Engineer: The target is bacterial phosphoribosylglycinamide formyltransferase: MVNLAVFASGNGSNFEALVDGAKAYQVKCLIVDQKDAYAIDRARKLNIPFYFIDRDQFQSRKDYESAILEILCHHQIEWIALAGYMRMIGQTLMKAYPNKIINIHPSLLPAFPGKHAIQDAYQSQVKKTGVTIFIIDEGIDTGKIISQRSIEIKENIKIEDLEKEIHQIEHELFSQTLNDLIGGKK

The starting nanobody, numbered sequentially along its chain, is: QVQLQESGGGLVQAGGSLRLSCAASGRISSSYVMGWFRQAPGTEREFVAAIVWGNGAAYYADSVKGRFTISIDKAKNTVYLQMNSLKPEDTAVYYCAAVDLDSDDPTLGYWGQGTQVTVSS

Co-folded model of the target and the binder:
């Protein structure tokens, strides 16, 4: 059973979906960088240990990530899933977990890579968007794509309905991709 | 399939302007999204701006809205990034990228080699 840590900054719906969909991995802890993140409430309900690590209490990103790394070592973490984590991952974590940090984004990367990805795709009137899961790699912002799933943007769809469809895909694809990747499926 | 070549980088004083060009070789269909990313030393590559080839819809990173404008010239198969009111924090290697939204294959997209922009204070 492979030990996974999840990083989140906000709502944490993908964190909860990763816990619910776990087959080849076990979510051992949640790392949050925001004291009021709703993901904390989800962790409590799911009986998952959580740790709020305040970047502002550290002189450097290296010291901040070293504190996180100590927690990850305590839980014997082998993989990190970024699930709505808004802070950049620096060299301390990247070097400790080479090719082991997985992120999710609600677009067909490299298209619509910003934090307003769903709204930007909707307002651009493109015919397709989707969800991308990728490995964060040194020196490459988009990283190595592990899986993607596209969805057609139907004419006259409301943005709220598109968001729901995208989030449903995220919740399914993230755990499926991790189970396949960790379980050795090629 | 698609090859991208950036040009127009250089050294400019803060408050100045530059225009980057990205010439594409190969067919660019209406379903392509083309745009710009940038990377400063010691940082992750970050999104700057992009444009939908077919309809000209553009979108921007918050850090450049109001200062940068992306545009296309379909006759020259080229995407431009007009950068105004440049700041030292805009210093980076700027990469052109393209992706076909109608592609059935997972793709990393097409990337150029990059052009250096340096903004002196």
């Amino acid at each position: 059973m492979v030990n996974l840590a999840v990083f989140a900054s906000g709502n944490g719906s993908n964190f909860e979906a990763l816990v619910d969909g776990a087959k080849a991995y076990q979510v051992k802890c949640l790392i949050v960088d925001q004291k009021d993140a709703y993901a904390i409430d989800r962790a409590r309900k799911l009986n998952i240990p959580f740790y709020f690590i305040d970047r502002d209490q550290f002189q450097s990103r290296k010291d901040y990530e070293s504190a996180i790394l100590e927690i990850l070592c305590h839980h014997q973490i082998e993989w990190i899933a970024l699930a709505g984590y808004m802070r950049m991952i620096g060299q301390t974590l990247m070097k400790a977990y080479p090719n082991k940090i997985i992120n999710i984004h609600p677009s067909l990367l490299p298209a619509f890579p910003g934090k307003h990805a769903i709204q930007d795709a909707y307002q651009s009137q493109v015919k397709k968007t989707g969800v991308t899961i990728f490995i964060i790699d040194e020196g490459i912002d988009t990283g190595k794509i592990i899986s993607q799933r596209s969805i057609e943007i139907k004419e006259n769809i409301k943005i709220e309905d598109l968001e729901k469809e995208i989030h449903q895909i995220e919740h399914e694809l993230f755990s499926q991709t991790l189970n396949d990747l960790i379980g050795g499926k090629k | 399939q698609v090859q991208l070549q950036e040009s127009g980088g250089g050294l400019v004083q803060a408050g100045g302007s530059l225009r980057l060009s990205c010439a594409a070789s190969g067919r660019i269909s209406s379903s392509y999204v083309m745009g710009w990313f940038r990377q400063a030393p010691g940082t992750e590559r970050e999104f700057v701006a992009a444009i939908v080839w077919g309809n000209g819809a553009a979108y921007y990173a918050d850090s450049v809205k109001g200062r940068f404008t992306i545009s296309i010239d379909k006759a020259k198969n080229t995407v431009y990034l007009q950068m105004n009111s440049l700041k030292p924090e805009d210093t980076a290697v700027y990469y052109c990228a393209a992706v076909d939204l109608d592609s059935d294959d997972p793709t990393l997209g097409y990337w150029g080699q990059g052009t250096q922009v340096t903004v002196s204070s």

Analyst: All the structures and effects discussed here are model predictions, untested by experiment.

Engineer: Consider A57F/L101F/G109S in the nanobody. Does it raise, lower, or preserve binding?

Analyst: It lowers predicted binding sharply. In the starting design, A57 in CDR2 rests on target S124, while in CDR3, L101 lies against target L108 and V126, and G109 grazes target P110. The mutant has no reliable pose. Added bulk may be responsible, but no single mutation can be blamed.

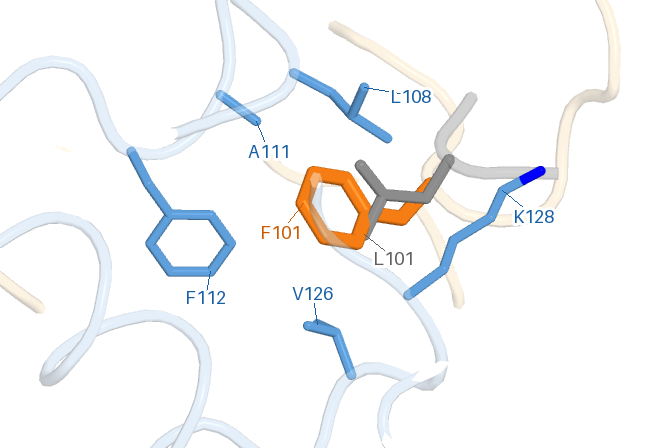
L101F near target L108, F112 and V126, with the old side chain gray, the new one orange and target residues blue. The close-ups each come from a single predicted structure, whose polar contacts are dashed; a bond that most other predictions lack is treated as absent in the text.

Engineer: What does A57Y do to the strength of the complex?

Analyst: It strengthens it in the model. Alanine meets only target S124, whereas tyrosine keeps that contact and also packs against and hydrogen-bonds to target Q123. A long side chain with a polar tip seems to suit this polar patch. This mutant becomes the parent, the design we build on and compare against.

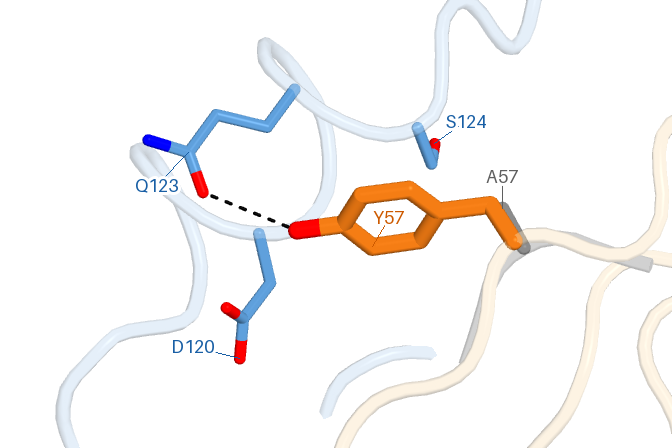
A57Y beside target D120, Q123 and S124.

Engineer: Does Y59F make the binder stick better?

Analyst: No, predicted binding is worse. Y59 in CDR2 lies against target F112 and hydrogen-bonds to its backbone. Phenylalanine packs against target F112 and D120 but lacks the hydroxyl for that bond. The loss plausibly outweighs gains elsewhere, including contacts between binder R45 and target I140.

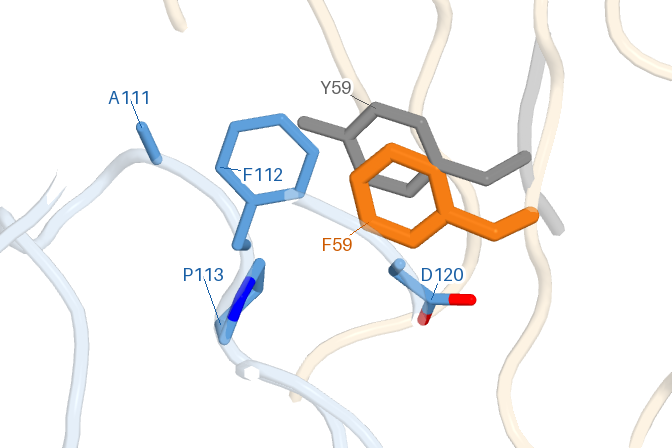
Y59F among target A111, F112, P113 and D120.

Engineer: Could Y57H cost the binder some of its grip?

Analyst: No, the modelled grip stays about the same. Histidine keeps the contact with target S124 but loses both the packing and the hydrogen bond to Q123. That suggests the Q123 bond is dispensable, at least with another ring in place. The parent keeps Y57.

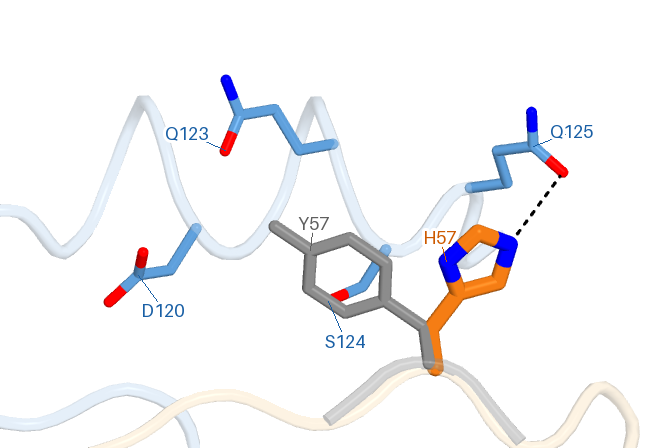
Y57H near target Q123, S124 and Q125.

Engineer: How does Y57S fare against the parent?

Analyst: It fares worse in the prediction. Serine also keeps target S124 and loses Q123, while binder R45 picks up target I140. Histidine gives up the same contacts without penalty, so they alone don't explain the drop. A ring may simply cover this surface better than serine does.

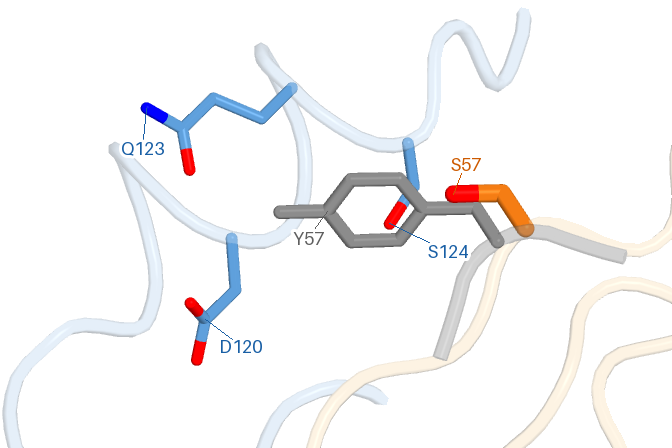
Y57S next to target D120, Q123 and S124.

Engineer: Is D105N likely to hurt the interaction?

Analyst: No, it is predicted to help. Neither residue at this CDR3 position makes a lasting contact with the target, so the contacts offer no explanation. Removing a negative charge might alter the loop's shape or its electrostatics. N105 is carried forward.

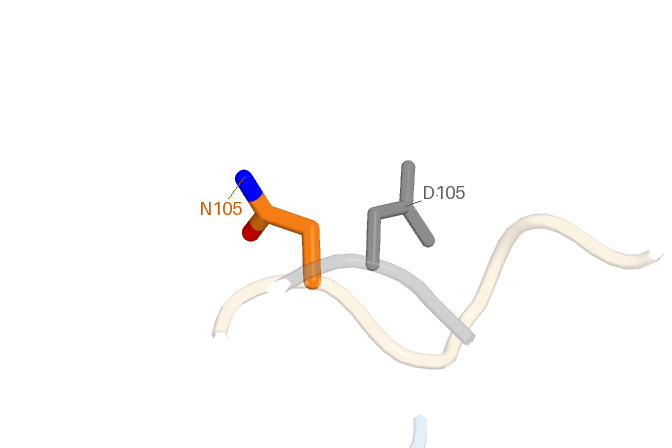
D105N, with no target residue close enough to be drawn.

Engineer: Consider Y59S. Does it raise, lower, or preserve binding?

Analyst: It lowers predicted binding greatly. Serine loses both the packing and the backbone bond to target F112, and only brushes D120. Binder F47, V52 and Y57 find new contacts, but T107 in CDR3 loses its hold on target Q148. Serine is probably too small to fill the space beside F112.

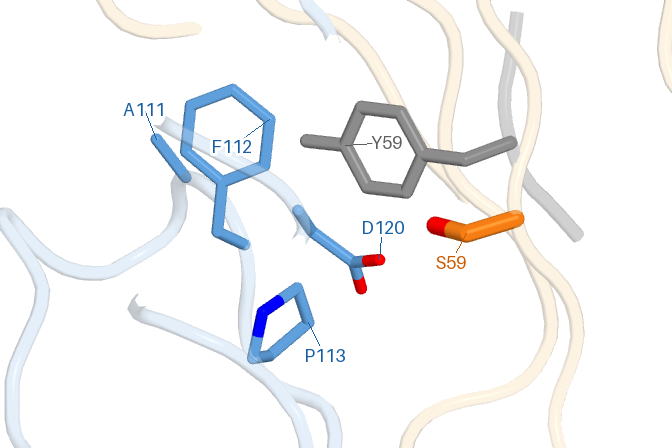
Y59S by target F112, P113 and D120.

Engineer: What does A97R do to the strength of the complex?

Analyst: It weakens it severely in the model. A97, at the base of CDR3, has no steady contact with the target, yet arginine there leaves no dependable pose. A long, charged side chain may disturb the loop's footing or crowd the neighboring interface.

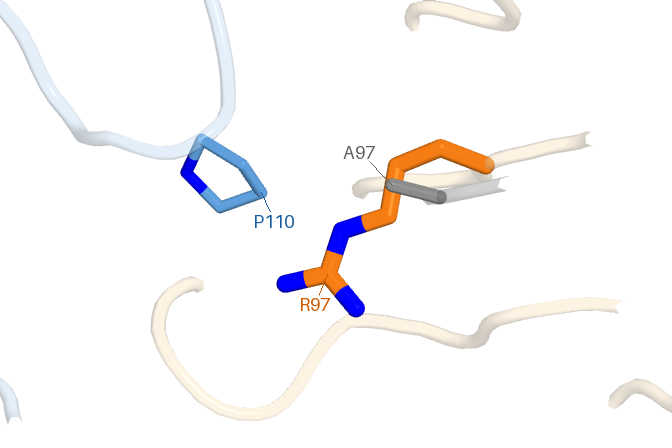
A97R near target P110.

Engineer: Does D102G make the binder stick better?

Analyst: No, computed binding is worse. D102 in CDR3 only just reaches target K128, and glycine makes no steady contact. The backbone of binder S103 bonds to K128 instead, but T107 lets go of target Q148. Losing an acid near the lysine, or loosening the loop, could account for the decline.

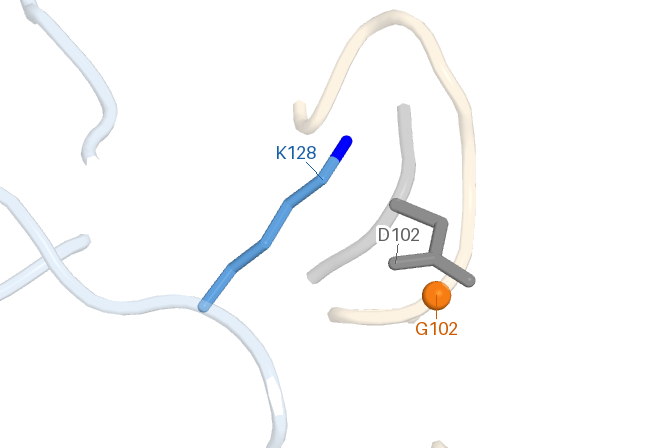
D102G beside target K128.

Engineer: Could Y59T cost the binder some of its grip?

Analyst: Yes, the predicted grip loosens. Threonine rests on target D120 but gives up the packing and hydrogen bond to F112. Binder E44, F47 and V52 gain contacts, while T107 stops packing against target Q148. Like serine, threonine seems too short to stand in for tyrosine.

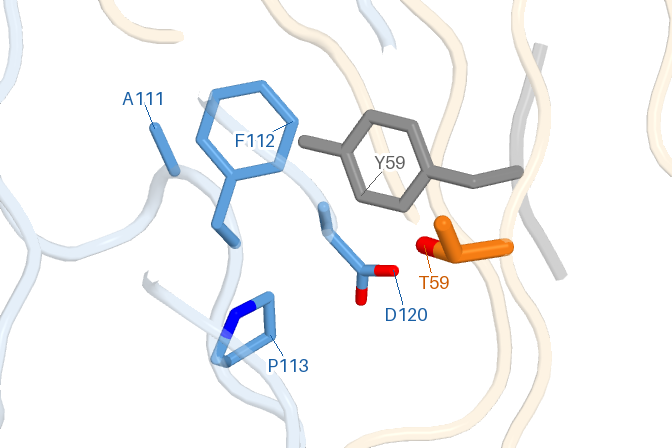
Y59T among target A111, F112, P113 and D120.

Engineer: How does N55K fare against the parent?

Analyst: About equally, by prediction. N55 in CDR2 hydrogen-bonds to the backbone of target S124, whereas lysine lies against Q125. Binder V52 gains target S124 and Y57 gains D120, while V33 and V99 lose target A111. The exchanges appear to cancel, and N55 stays.

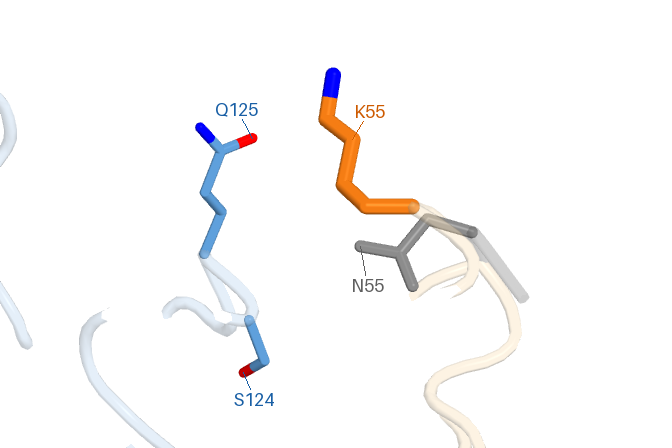
N55K next to target S124 and Q125.

Engineer: Is Y57A/T107A/G109A likely to hurt the interaction?

Analyst: No, the model says it should help. Position 57, alanine again, drops target Q123 and keeps S124. A107 no longer packs against target Q148 but retains I145 and the hydrogen bond to Q148, which comes from the binder's backbone and needs no threonine. A109 sits against target P110, which glycine only grazed, while binder V33 loses target A111.

A methyl against proline is a plausible gain, especially as tyrosine earlier beat alanine at 57, but none of these mutations is isolated here. All three enter the parent.

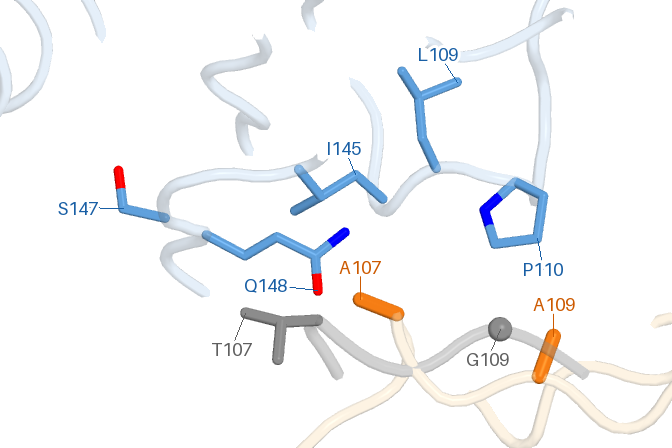
T107A and G109A near target P110, I145 and Q148.

Engineer: Consider V52T/N55G/P106L. Does it raise, lower, or preserve binding?

Analyst: It lowers predicted binding substantially. T52 in CDR2 still meets target V126, though with a more polar side chain than valine, and G55 loses the bond to the S124 backbone. In CDR3, P106 rests on target L108, whereas leucine lies against I145, S147 and Q148. Binder A107 loses target I145, and D102 gains a salt bridge with target K128. Replacing a rigid proline and adding a flexible glycine may unsettle both loops, but their shares cannot be separated.

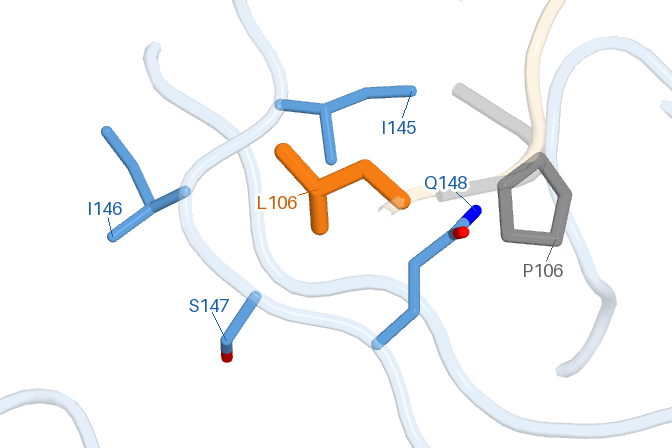
P106L near target I145, S147 and Q148, with the old binder laid onto the new pose.

Engineer: What does N55V/V99M/D102Y do to the strength of the complex?

Analyst: It weakens it markedly in the prediction. V55 cannot make asparagine's bond and only skims target S124 and Q125. M99 in CDR3 covers target P110 and A111 as valine does, but the binder's framework W111 loses P110, perhaps crowded out by the longer side chain. Y102 trades the acid's faint contact with target K128 for packing against K127 and K128 and a bond to the K127 backbone. Those gains don't rescue the combination, and the culprit is unclear.

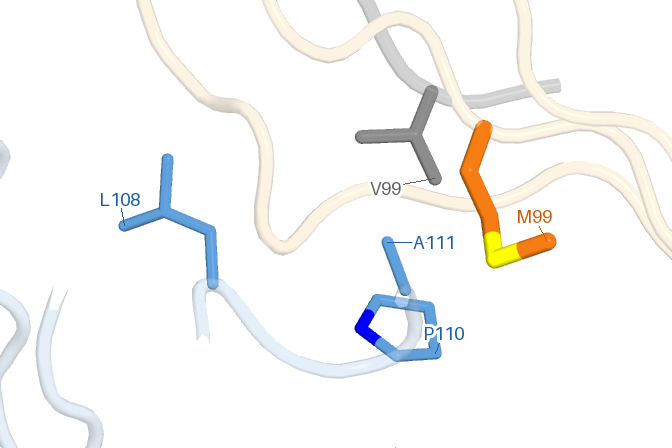
V99M beside target L108, P110 and A111.

Engineer: Does Y59F/L101S make the binder stick better?

Analyst: No, predicted binding is far worse, and no credible pose remains. The mutations remove the hydroxyl that bonds to target F112 and the leucine that covers target L108 and V126. Y59F alone cost less in an earlier parent, so putting a small polar residue on that hydrophobic patch probably adds to the damage.

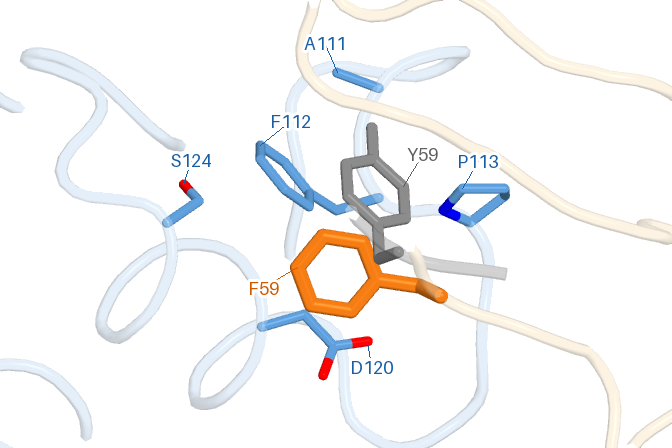
Y59F near target F112, D120 and S124.

Engineer: Could Y59L/A107G cost the binder some of its grip?

Analyst: No, the modelled grip tightens. L59 gives up the bond to the target F112 backbone but packs against F112 and D120. G107 loses target I145 and keeps its backbone bond to Q148, and binder D102 forms a salt bridge with target K128.

Phenylalanine makes the same contacts at 59 and fares worse than tyrosine, so those contacts cannot explain the gain. Leucine may fit differently, or glycine may let CDR3 settle better. Both mutations are kept, with the credit unresolved.

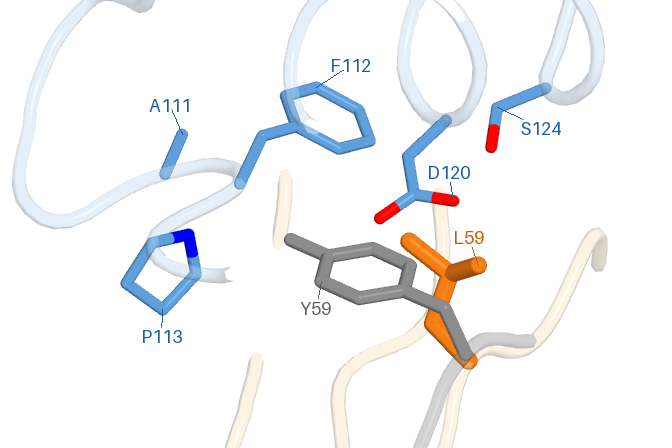
Y59L among target F112, P113, D120 and S124.

Engineer: How does L101Y fare against the parent?

Analyst: Far worse, according to the model. Leucine fits against target L108 and V126, and with tyrosine no trustworthy pose emerges. The mutants carrying phenylalanine or serine here also lose their pose, though each has other changes. Together they suggest a site that needs leucine's size and shape as well as its hydrophobicity.

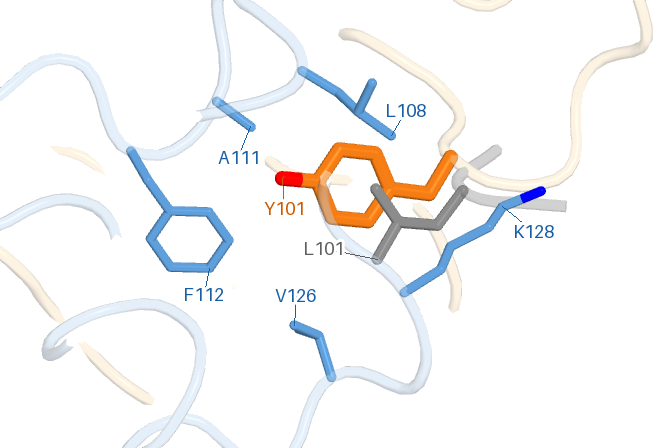
L101Y near target L108, F112, V126 and K128.

Engineer: Which design comes out best overall?

Analyst: The one formed by Y59L/A107G. Relative to the start it carries Y59L/D105N/T107G/G109A, with position 57 back at alanine. Its interface is confidently modelled, and its predicted binding is far better than the starting design's.

Its sequence is: QVQLQESGGGLVQAGGSLRLSCAASGRISSSYVMGWFRQAPGTEREFVAAIVWGNGAALYADSVKGRFTISIDKAKNTVYLQMNSLKPEDTAVYYCAAVDLDSDNPGLAYWGQGTQVTVSS

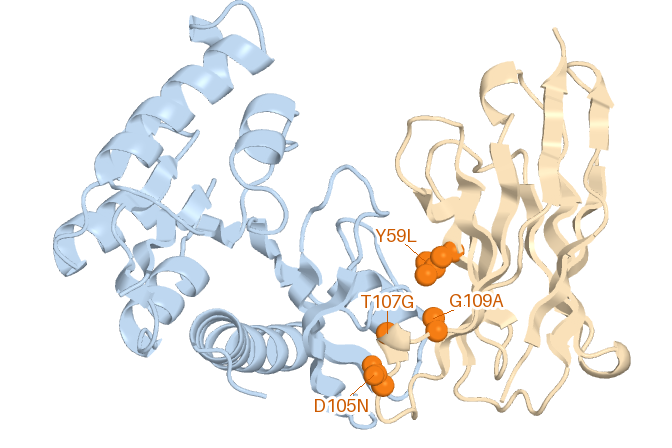
The whole final complex, with the target pale blue, the binder pale orange and side chains that differ from the start as orange spheres.

Engineer: What does this target want from a binder?

Analyst: The predictions favor a close nonpolar fit over the target loop from L108 to P113. Binder F37, V99, A109 and W111 gather around target P110, F37 and F47 meet P113, and V33 meets F112. Leucine at 101 spans target L108 and V126, supported by P106 and V52 respectively. Position 59 does best with a side chain that reaches F112, either tyrosine with its hydrogen bond or leucine alongside G107.

Around that core, the models favor an acid at 102 facing target K128, neutral asparagine at 105, and a small residue at 107 whose backbone bonds to target Q148. The edge near target S124 is more tolerant: asparagine or lysine serves at 55, and tyrosine or histidine at 57, although the best design has alanine there.

The predictions argue against tyrosine at 101, and probably phenylalanine or serine too. They also disfavor arginine at 97, glycine at 102, serine at 57, and serine, threonine or phenylalanine at 59. Extra contacts alone are a poor guide, since several mutants gain them and still lose predicted affinity.